# Design review: a minibinder against a Crp/Fnr family regulator

The target is a Crp/Fnr family transcriptional regulator from a Chloroflexota bacterium.

Target sequence: MVSQELLRRHTFFASFDEPQRKLLAQITDEIHCAAGRTFFEEGESADALYLLLSGSVDLYFNVLTEQHGEFLIGEVNPGEPFAISALIPPYILQHTARAGKPCHVLKLDARALRALSDKDATLGYILMRHITQAAMERLHFTRIQLAAAQVRTPEPEMAFA

Starting binder sequence: SDDDDDDDDDLTEEERERNRQIWLKRKQEIVKVVEKVLEENGGDYLDPRVRRLIVNIISLYFL

Predicted structure:
């Protein structure tokens, strides 16, 4: 449980009204941790949504055997949620998250979030809007990276006229 | 025991298992694509160019 004032300072929570923030505060825990802390691993059930307040979190995906290690596929910056699979079927974590620096993180219980959304459709809408924005931002950066990787390979020009 | 009361749980054990199988199938699809890319590039997992190709592929499944 955290203070409502802490939540009110972050854009993620500013979109909710005061009664909604009060309920969200009741299901939220604070975590302060050192670099190297593993928050969760890919393939686990997504039991919590996380919000990074300060520090950095590295995201990994393991597509090969253990001896080939993890691929660093992204980075979570302050103000961004992570583990958004907590609210998106099939509710399975898509990557491993590890602190790249000392972190201050909010952890919101996923079961409680879904229950609150079922009881208050406006809360559920605002929450899913934030989650959708986070997903679209990650898709946007992926598309930029893909486009940048293709810059050295000329595409056929539309020279036909 | 008492912590397993379903009053607060929106997923059954059968639904959780189905969700794990969906995730596993998706992961296996990604792994097959990565393995093919690795083969086509000489199997050099440590080559930075190959690693970037692999990261780009993985990132397409990352939402």
């Amino acid at each position: 449980m955290v203070s409502q004032e802490l939540l009110r300072r972050h854009t993620f929570f500013a979109s909710f009204d005061e009664p909604q923030r009060k309920l969200l505060a009741q299901i939220t825990d604070e975590i302060h941790c050192a670099a190297g802390r593993t928050f969760f691993e890919e393939g686990e059930s997504a039991d919590a949504l996380y919000l990074l307040l300060s520090g950095s979190v590295d995201l990994y995906f393991n597509v090969l055997t253990e001896q080939h290690g993890e691929f660093l596929i992204g980075e979570v910056n302050p103000g961004e949620p992570f583990a958004i699979s907590a609210l998106i079927p099939p509710y399975i974590l898509q990557h491993t998250a590890r602190a790249g620096k000392p972190c201050h993180v909010l952890k919101l219980d996923a079961r409680a979030l879904r229950a609150l959304s079922d009881k208050d459709a406006t809360l559920g809408y605002i929450l899913m809007r934030h989650i959708t924005q986070a997903a679209m931002e990650r898709l946007h950066f992926t598309r930029i990276q893909l486009a940048a990787a293709q810059v050295r390979t000329p595409e056929p020009e539309m020279a036909f006229a | 025991s008492d912590d397993d009361d379903d009053d607060d749980d929106d997923l059954t054990e059968e639904e959780r298992e189905r969700n794990r199988q969906i995730w596993l199938k998706r992961k296996q699809e990604i792994v097959k694509v990565v393995e093919k890319v690795l083969e086509e590039n000489g199997g050099d997992y440590l080559d930075p160019r190959v690693r970037r190709l692999i990261v780009n592929i993985i990132s397409l499944y990352f939402l």

All structures and outcomes here are computed from models of the binding interface, and none is measured.

## 1. Aspartate 9 to alanine

In the starting design, the binder's loop residue Asp9 forms a salt bridge with target Arg111. Replacing it with alanine leaves the ranking about the same. Ala9 only grazes Arg111, and binder Ile30 loses contact with target Phe61. The salt bridge appears dispensable, but only mutants that rank higher are carried forward, so the starting design remains the best design so far.

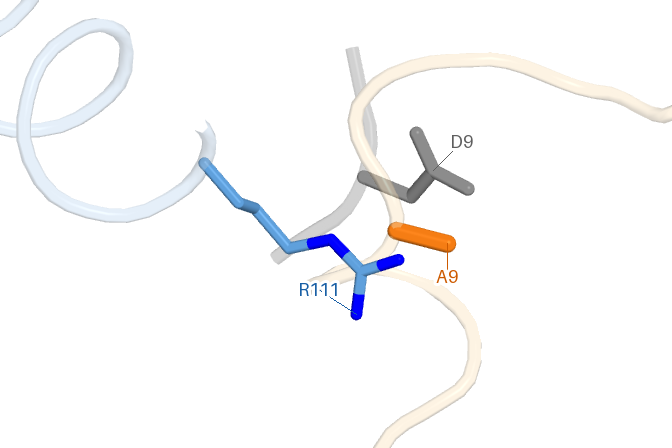
Aspartate 9 to alanine beside target Arg111, with the old side chain in gray, the new one in orange and the target in blue. These views use one predicted model apiece and draw its polar contacts as dashes; a bond that most other predictions lack is treated as absent in the text.

## 2. Positions 16, 19, 26 and 34

The binder's first helix takes four replacements: arginine 16 to glutamine, asparagine 19 to serine, arginine 26 to alanine and valine 34 to isoleucine. Arg16 lies near the like charge of target Arg111, Asn19 hydrogen-bonds to the backbone of target Pro90, Arg26 has no steady partner, and Val34 touches target Val63.

The mutant ranks lower and cannot be placed reliably on the target. Serine may be too short to keep the hydrogen bond, though any of the four could be responsible.

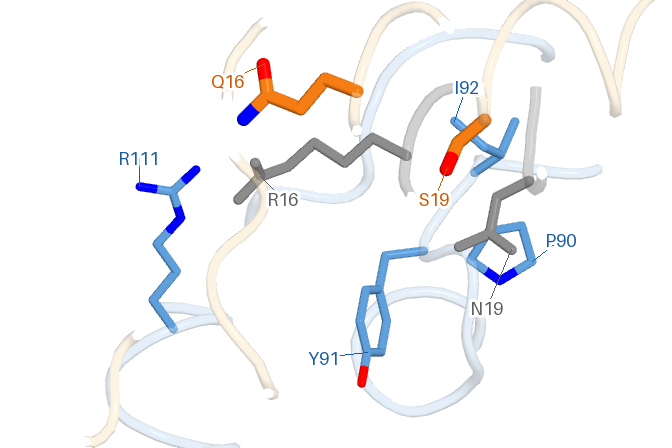
Asparagine 19 to serine and arginine 16 to glutamine, with target Pro90, Tyr91, Ile92 and Arg111.

## 3. Tryptophan 23 to tyrosine

Trp23, in the binder's first helix, rests against target Glu42, Gly43 and Ile92. With tyrosine there, predicted binding is essentially unchanged. Tyr23 keeps those contacts and adds a hydrogen bond to Glu42, which may compensate for its smaller ring.

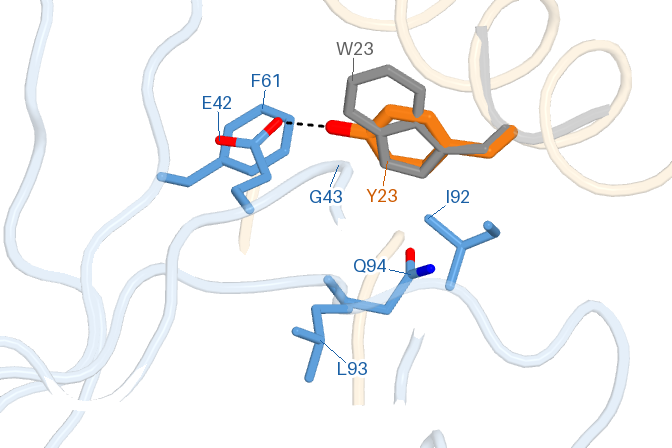
Tryptophan 23 to tyrosine, with target residues including Glu42, Gly43 and Ile92.

## 4. Leucine 11 to glutamine

The binder's loop residue Leu11 leans on target Tyr91. The glutamine mutant ranks about level with the best design so far. Gln11 still reaches the ring, so this contact seems to tolerate a polar side chain. Elsewhere, binder Arg20 gains a hydrogen bond to the backbone of target Gly43, while binder Asp9 loses its salt bridge.

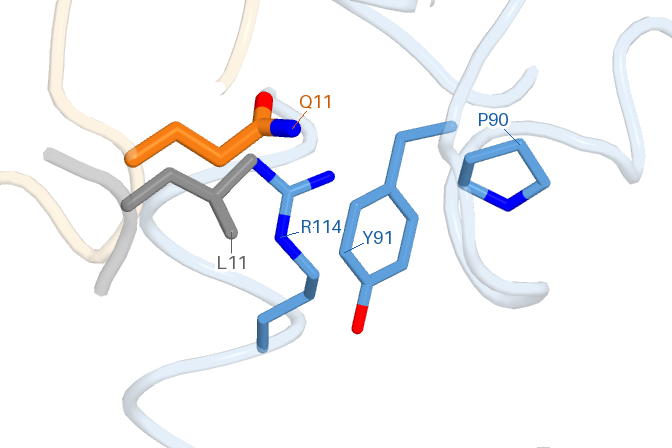
Leucine 11 to glutamine, with target Pro90, Tyr91 and Arg114.

## 5. Aspartate 9 to histidine

Histidine replaces the binder aspartate that pairs with target Arg111. The ranking hardly moves. His9 lies against target Arg114, Ala115 and Asp118, hydrogen-bonding to the last. Binder Asp10 takes over the bridge to Arg111, and binder Arg16 engages target Ser45 and Asp47. The loop apparently has several polar arrangements of similar worth.

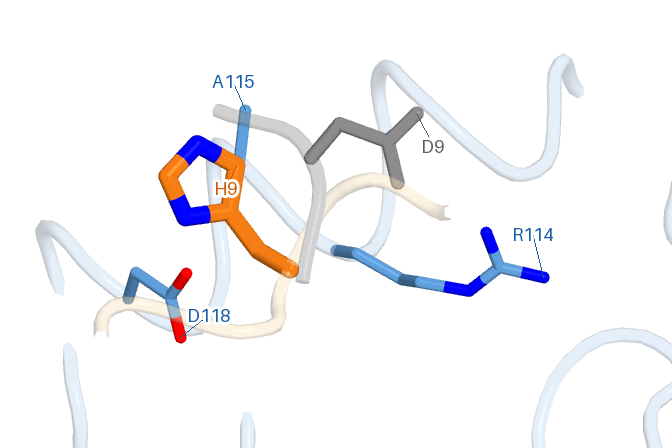
Aspartate 9 to histidine, with the old binder overlaid on the new pose beside target Arg114, Ala115 and Asp118.

## 6. Arginine 20 to lysine

Arg20, in the binder's first helix, only brushes target Ile92. Lysine is computed to be neutral here. It keeps the charge and makes marginal contact with target Gly43 and Ile92, probably too little to matter. Binder Asp9 again loses its salt bridge without evident cost.

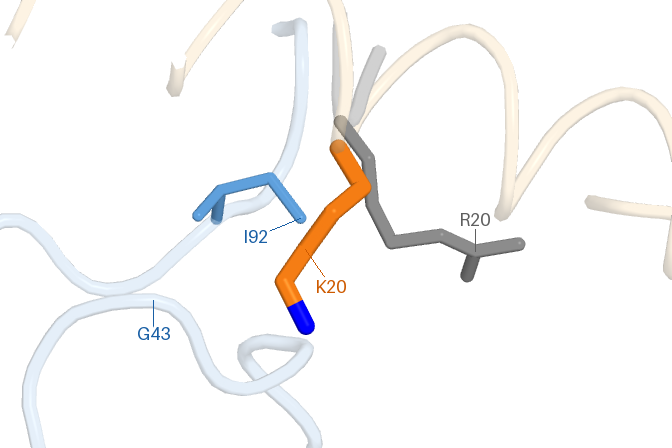
Arginine 20 to lysine, with target Gly43 and Ile92.

## 7. Positions 9, 27, 54 and 62

This mutant combines aspartate 9 to lysine, lysine 27 to glutamine, isoleucine 54 to methionine and phenylalanine 62 to glutamine. Lys27, in the first helix, forms a salt bridge with target Glu42, lies along target Phe61 and hydrogen-bonds to the backbone of target Asn62. Asp9 pairs with target Arg111, Ile54 meets target Phe71, and Phe62 skims target His95 and Arg138.

It is a far poorer predicted binder, with no dependable pose. Removing the charge of the well-connected Lys27 is a plausible cause, but its effect is not isolated.

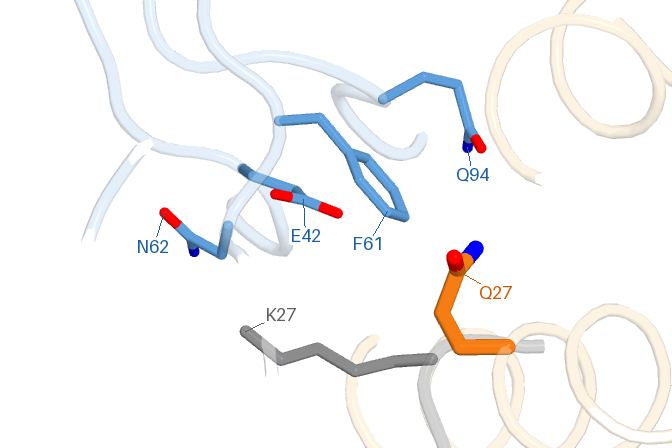
Lysine 27 to glutamine, with target Glu42, Phe61, Asn62 and Gln94.

## 8. Positions 16, 34, 58 and 63

The replacements are arginine 16 to glutamate, valine 34 to alanine, isoleucine 58 to leucine and leucine 63 to glutamate. Arg16 sits near target Arg111, and Val34 on target Val63. Ile58, in the second helix, contacts target Phe61, Phe71 and Ile73, while the terminal Leu63 touches target Ala135 and Leu139.

The mutant underperforms in silico, and its placement is uncertain. Shrinking, reshaping and charging hydrophobic side chains all at once may outweigh any relief of repulsion at position 16.

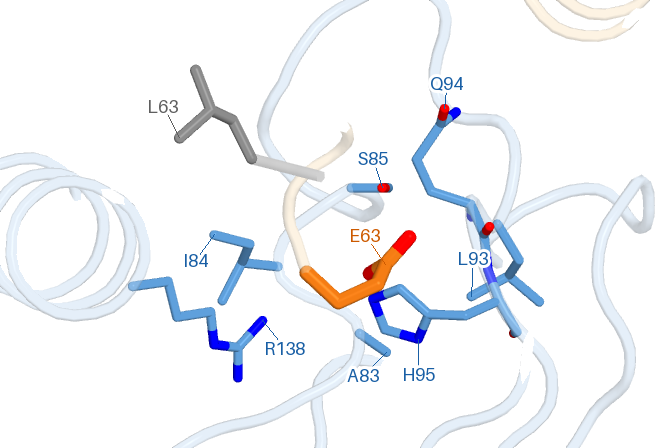
Leucine 63 to glutamate, overlaid on the earlier pose near target Ile84, Gln94, His95 and Arg138.

## 9. Positions 10, 27, 35 and 56

Here the changes are aspartate 10 to glutamate, lysine 27 to methionine, glutamate 35 to aspartate and asparagine 56 to serine. Asp10 and Lys27 form salt bridges with target Arg114 and Glu42, respectively. Glu35 scarcely reaches target Leu64, and Asn56 grazes target Gln145 and Ala149.

Binding is predicted to be weaker, and no trustworthy pose emerges. Methionine resembles lysine's hydrocarbon stem but lacks its charged tip, again suggesting that the tip matters.

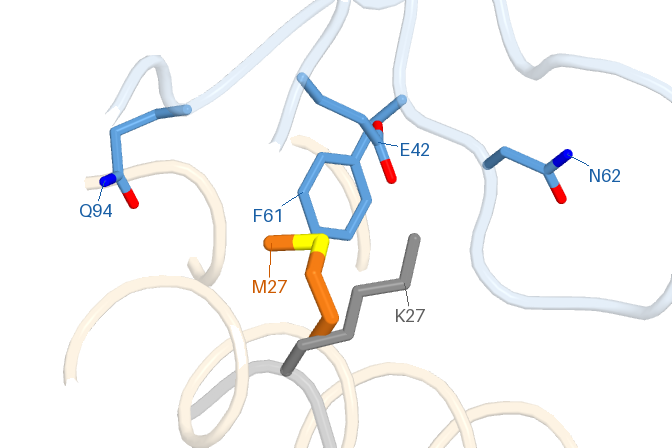
Lysine 27 to methionine, overlaid on the earlier pose near target Glu42, Phe61 and Asn62.

## 10. Positions 9, 10, 45 and 63

Four loop residues change: aspartate 9 to threonine, aspartate 10 to glycine, tyrosine 45 to phenylalanine and leucine 63 to proline. The aspartates pair with target Arg111 and Arg114, Tyr45 touches target His68, and Leu63 meets target Ala135 and Leu139.

The mutant ranks much as the best design so far does. Thr9 makes a backbone hydrogen bond with target Arg114, Gly10 makes little contact, Phe45 shifts to target Gly69 and Phe71, and Pro63 retains target Leu139. Binder Phe62 gains a backbone hydrogen bond with target His95. Both salt bridges seem expendable, although the new contacts could mask a loss.

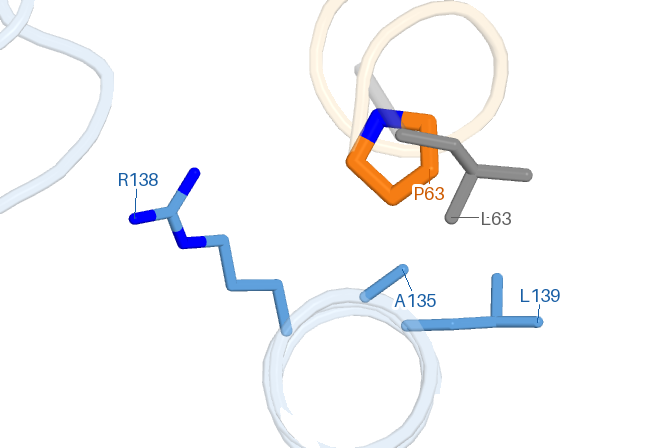
Leucine 63 to proline, with target Ala135, Arg138 and Leu139.

## 11. Positions 8, 26, 27 and 63

This mutant carries aspartate 8 to glycine, arginine 26 to glutamine, lysine 27 to leucine and leucine 63 to tyrosine. Asp8 brushes target Arg111 and Arg26 has no regular contact, whereas Lys27 pairs with target Glu42 and Leu63 rests on target Ala135 and Leu139.

The combination is computed to be strongly unfavorable, and its contacts cannot be assigned with confidence. Leucine cannot supply the polar bonds of Lys27, which may explain the drop; the bulky terminal tyrosine could also contribute.

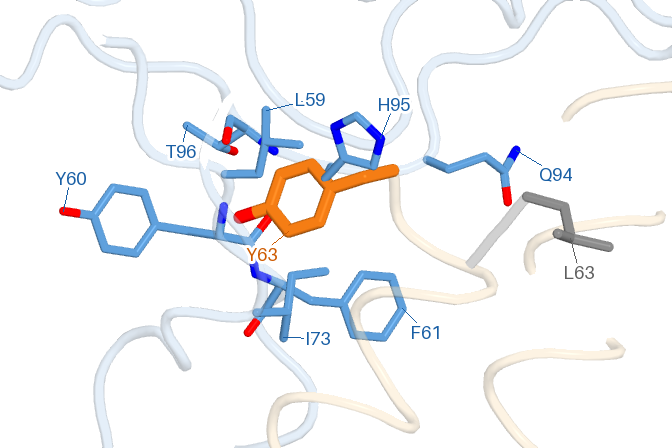
Leucine 63 to tyrosine, overlaid on the earlier pose near target Phe61, Ile73, Gln94 and His95.

## 12. Positions 27, 31, 51 and 60

Both helices change, through lysine 27 to glutamine, valine 31 to serine, arginine 51 to tyrosine and leucine 60 to isoleucine. The old residues contact target Glu42, Val63, Phe71 and Leu146, respectively.

The mutant ranks lower and lacks a convincing pose. Loss of Lys27 is again a suspect, as is putting a polar serine opposite the target's valine.

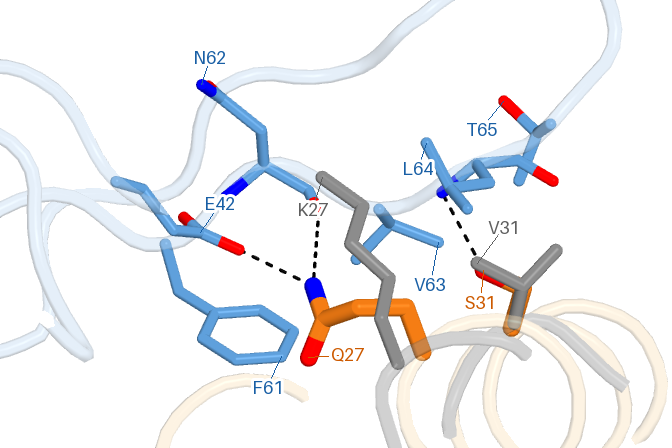
Lysine 27 to glutamine and valine 31 to serine, near target Glu42, Phe61, Asn62 and Val63.

## 13. Positions 20, 45, 56 and 63

The replacements are arginine 20 to asparagine, tyrosine 45 to phenylalanine, asparagine 56 to aspartate and leucine 63 to proline. Arg20 lightly touches target Ile92, as Asn56 does target Gln145 and Ala149. Tyr45 contacts target His68, and Leu63 target Ala135 and Leu139.

This mutant is predicted to bind much more weakly, without a settled placement. Phe45 and Pro63 are tolerated in mutant 10, so suspicion falls on the other two. Aspartate 56 may bring an unpaired charge against a partly hydrophobic face of a target helix.

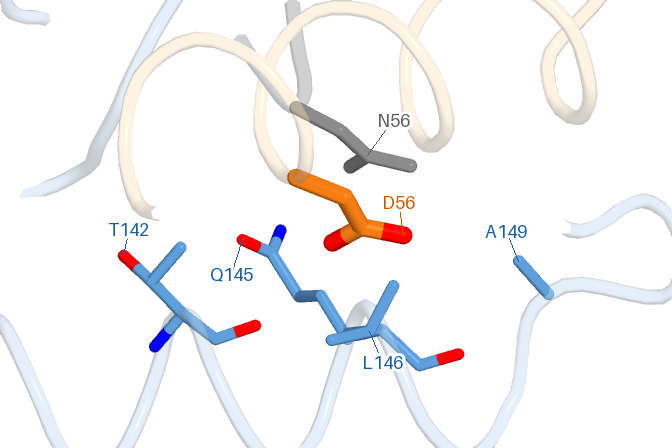
Asparagine 56 to aspartate, with target Thr142, Gln145, Leu146 and Ala149.

## 14. Leucine 63 to phenylalanine

An aromatic ring replaces the binder's last side chain, which contacts target Ala135 and Leu139. Predicted binding stays about the same. Phe63 keeps only the Ala135 contact, so extra hydrophobic bulk seems to offer nothing here.

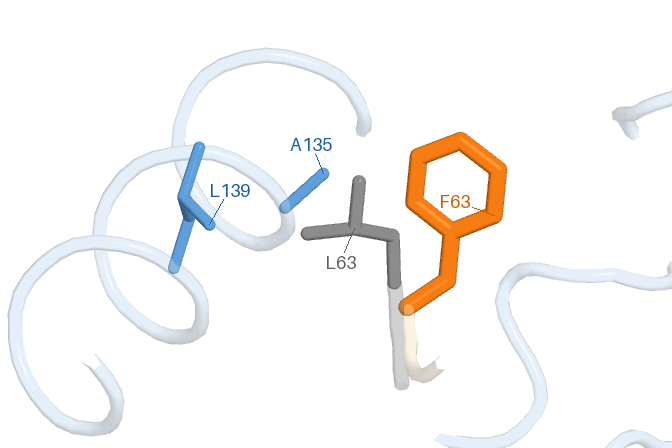
Leucine 63 to phenylalanine, with target Ala135 and Leu139.

## 15. Positions 6, 23, 56 and 62

The starting design now receives aspartate 6 to leucine, tryptophan 23 to tyrosine, asparagine 56 to leucine and phenylalanine 62 to threonine. Asp6 has no steady partner, and Trp23 lies on target Glu42, Gly43 and Ile92. Asn56 grazes target Gln145 and Ala149, and Phe62 target His95 and Arg138.

The mutant ranks far higher and becomes the best design so far, carrying all four replacements forward. Leu56 settles against target Gln145 and Leu146. Thr62 fits among target Phe61, Gln94 and His95 and hydrogen-bonds to the histidine, while neighboring binder Leu63 gains contact with target Ile84 and a backbone hydrogen bond with Gln94. Tyr23 hydrogen-bonds to target Glu42 and the Gly43 backbone.

Because Leu6 makes no steady contact and Tyr23 alone is neutral, positions 56 and 62 are the likelier sources of the gain, though this mutant cannot separate them.

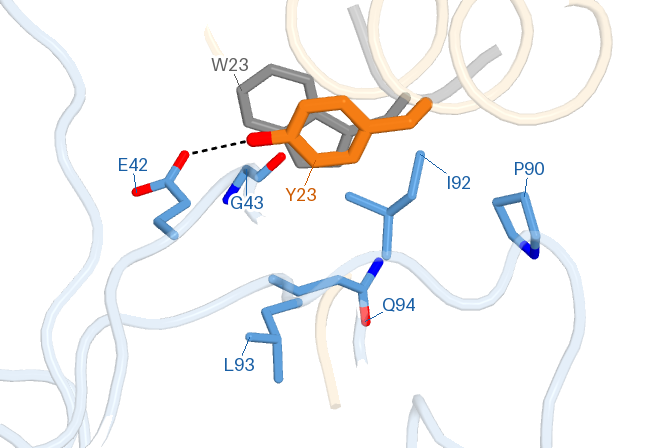
Tryptophan 23 to tyrosine, near target Glu42, Gly43, Pro90 and Ile92.

## 16. Threonine 62 to serine

This replacement removes a methyl group from binder Thr62, which contacts target Phe61, Gln94 and His95. The mutant is a much poorer predicted binder, so threonine stays. Ser62 still touches and hydrogen-bonds to His95, but the packing against Phe61 and Gln94 disappears, along with the backbone bond from binder Leu63 to Gln94. The methyl probably both fills space and holds the binder's tail in position.

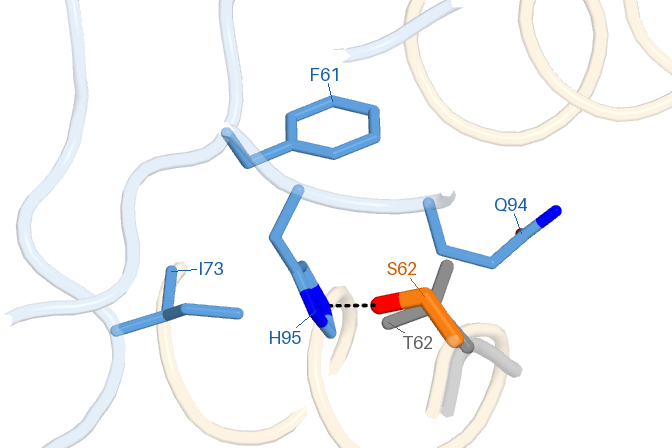
Threonine 62 to serine, with target Phe61, Ile73, Gln94 and His95.

## 17. Positions 9, 19, 26 and 61

The mutant combines aspartate 9 to alanine, asparagine 19 to tyrosine, arginine 26 to leucine and tyrosine 61 to tryptophan. In the best design so far, Asp9 touches target Arg111 and Asn19 target Pro90. Arg26 skims target Pro89 and Pro90, and Tyr61 target Gln94.

It underperforms in silico and is set aside. Tyr19 spreads over target Pro89, Pro90 and Tyr91, Ala9 moves to target Arg114 and Ala115, and Leu26 and Trp61 hardly reach target Gln94. Binder Leu63 loses target Ala135, but with other contacts gained, the interface does not clearly explain the decline.

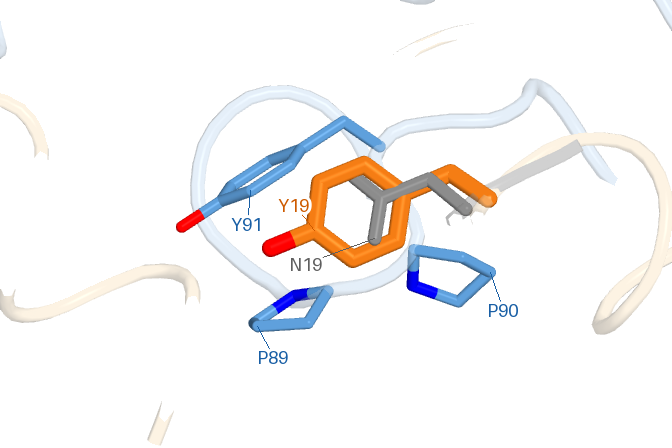
Asparagine 19 to tyrosine, with target Pro89, Pro90 and Tyr91.

## 18. Serine 59 to arginine

Ser59, in the binder's second helix, hydrogen-bonds to the backbone of target Ile73 and touches target Thr142. The arginine mutant is predicted to bind more tightly and becomes the best design so far. Arg59 keeps the backbone bond, lies against Ile73 and adds a hydrogen bond to target Gln145. Its length likely lets it link the target's strand and helix more effectively.

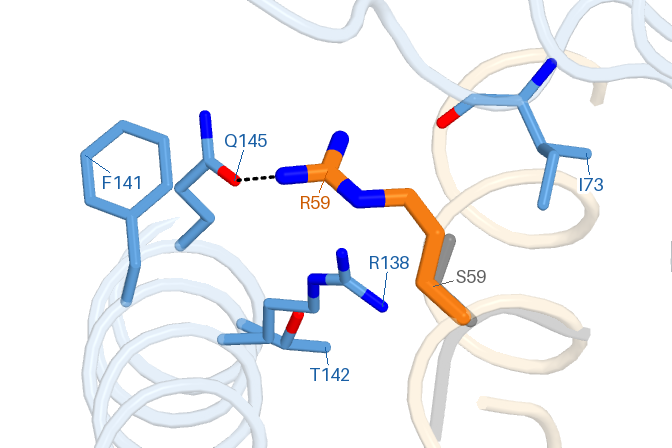
Serine 59 to arginine, near target Ile73, Thr142 and Gln145.

## 19. Positions 11, 31, 45 and 63

The replacements are leucine 11 to phenylalanine, valine 31 to leucine, tyrosine 45 to isoleucine and leucine 63 to valine. Leu11 contacts target Tyr91, Val31 meets target Val63, and Tyr45 now has no stable partner. Binder Leu63 touches target Ile84 and Ala135, with a backbone bond to target Gln94.

The set is computed to be favorable, and all four are kept. Phe11 reaches target Tyr91 and Arg114, Leu31 retains target Val63, and Ile45 engages target His68 and Phe71. Binder Val63 keeps the Ile84 and Gln94 contacts and adds a backbone hydrogen bond with target Arg138. Binder Arg59 gains target Thr142, while binder Ile58 loses target Phe71. Broader packing by the loops may explain the gain, but no single replacement can be credited.

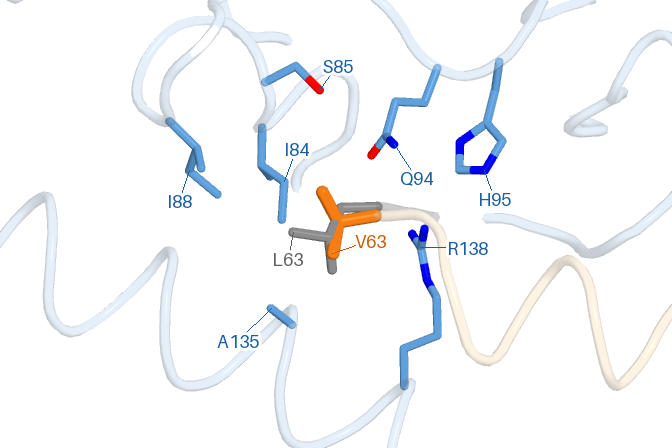
Leucine 63 to valine, near target Ile84, Gln94, Ala135 and Arg138.

## The overall best design

Mutant 19 is the overall best, ranking far above the start with a confidently predicted interface. It carries the new binder residues Leu6, Phe11, Tyr23, Leu31, Ile45, Leu56, Arg59, Thr62 and Val63.

Final sequence: SDDDDLDDDDFTEEERERNRQIYLKRKQEILKVVEKVLEENGGDILDPRVRRLIVLIIRLYTV

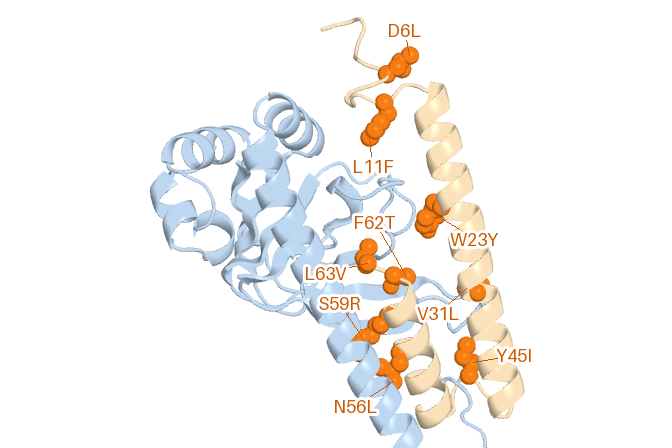
The whole final complex, with the target in pale blue, the binder in pale orange and side chains that differ from the start as orange spheres.

## What the predictions favor

The clearest preferences, each isolated by a single replacement, lie near the binder's C-terminus. Position 62 favors threonine over serine, apparently offering a hydroxyl to target His95 and a methyl for packing near target Phe61 and Gln94. Position 59 favors arginine, long enough to span target Ile73 and Gln145.

In the first helix, the predictions favor keeping Lys27 opposite target Glu42: every mutant lacking it ranks lower, though each has other replacements too. Position 23 accepts either tryptophan or tyrosine. The best design also covers the target's Phe61, Val63, Phe71 and Ile73 with aliphatic side chains at binder positions 30, 31, 45, 54, 55 and 58, and sets binder Leu56 and Leu60 against the target helix bearing Thr142 and Leu146.

The salt bridges of binder positions 9 and 10 appear optional, and position 63 tolerates several nonpolar residues. The predictions argue against trimming Thr62 to serine or removing the charge of Lys27 and, more tentatively, against acidic residues at binder positions 56 and 63.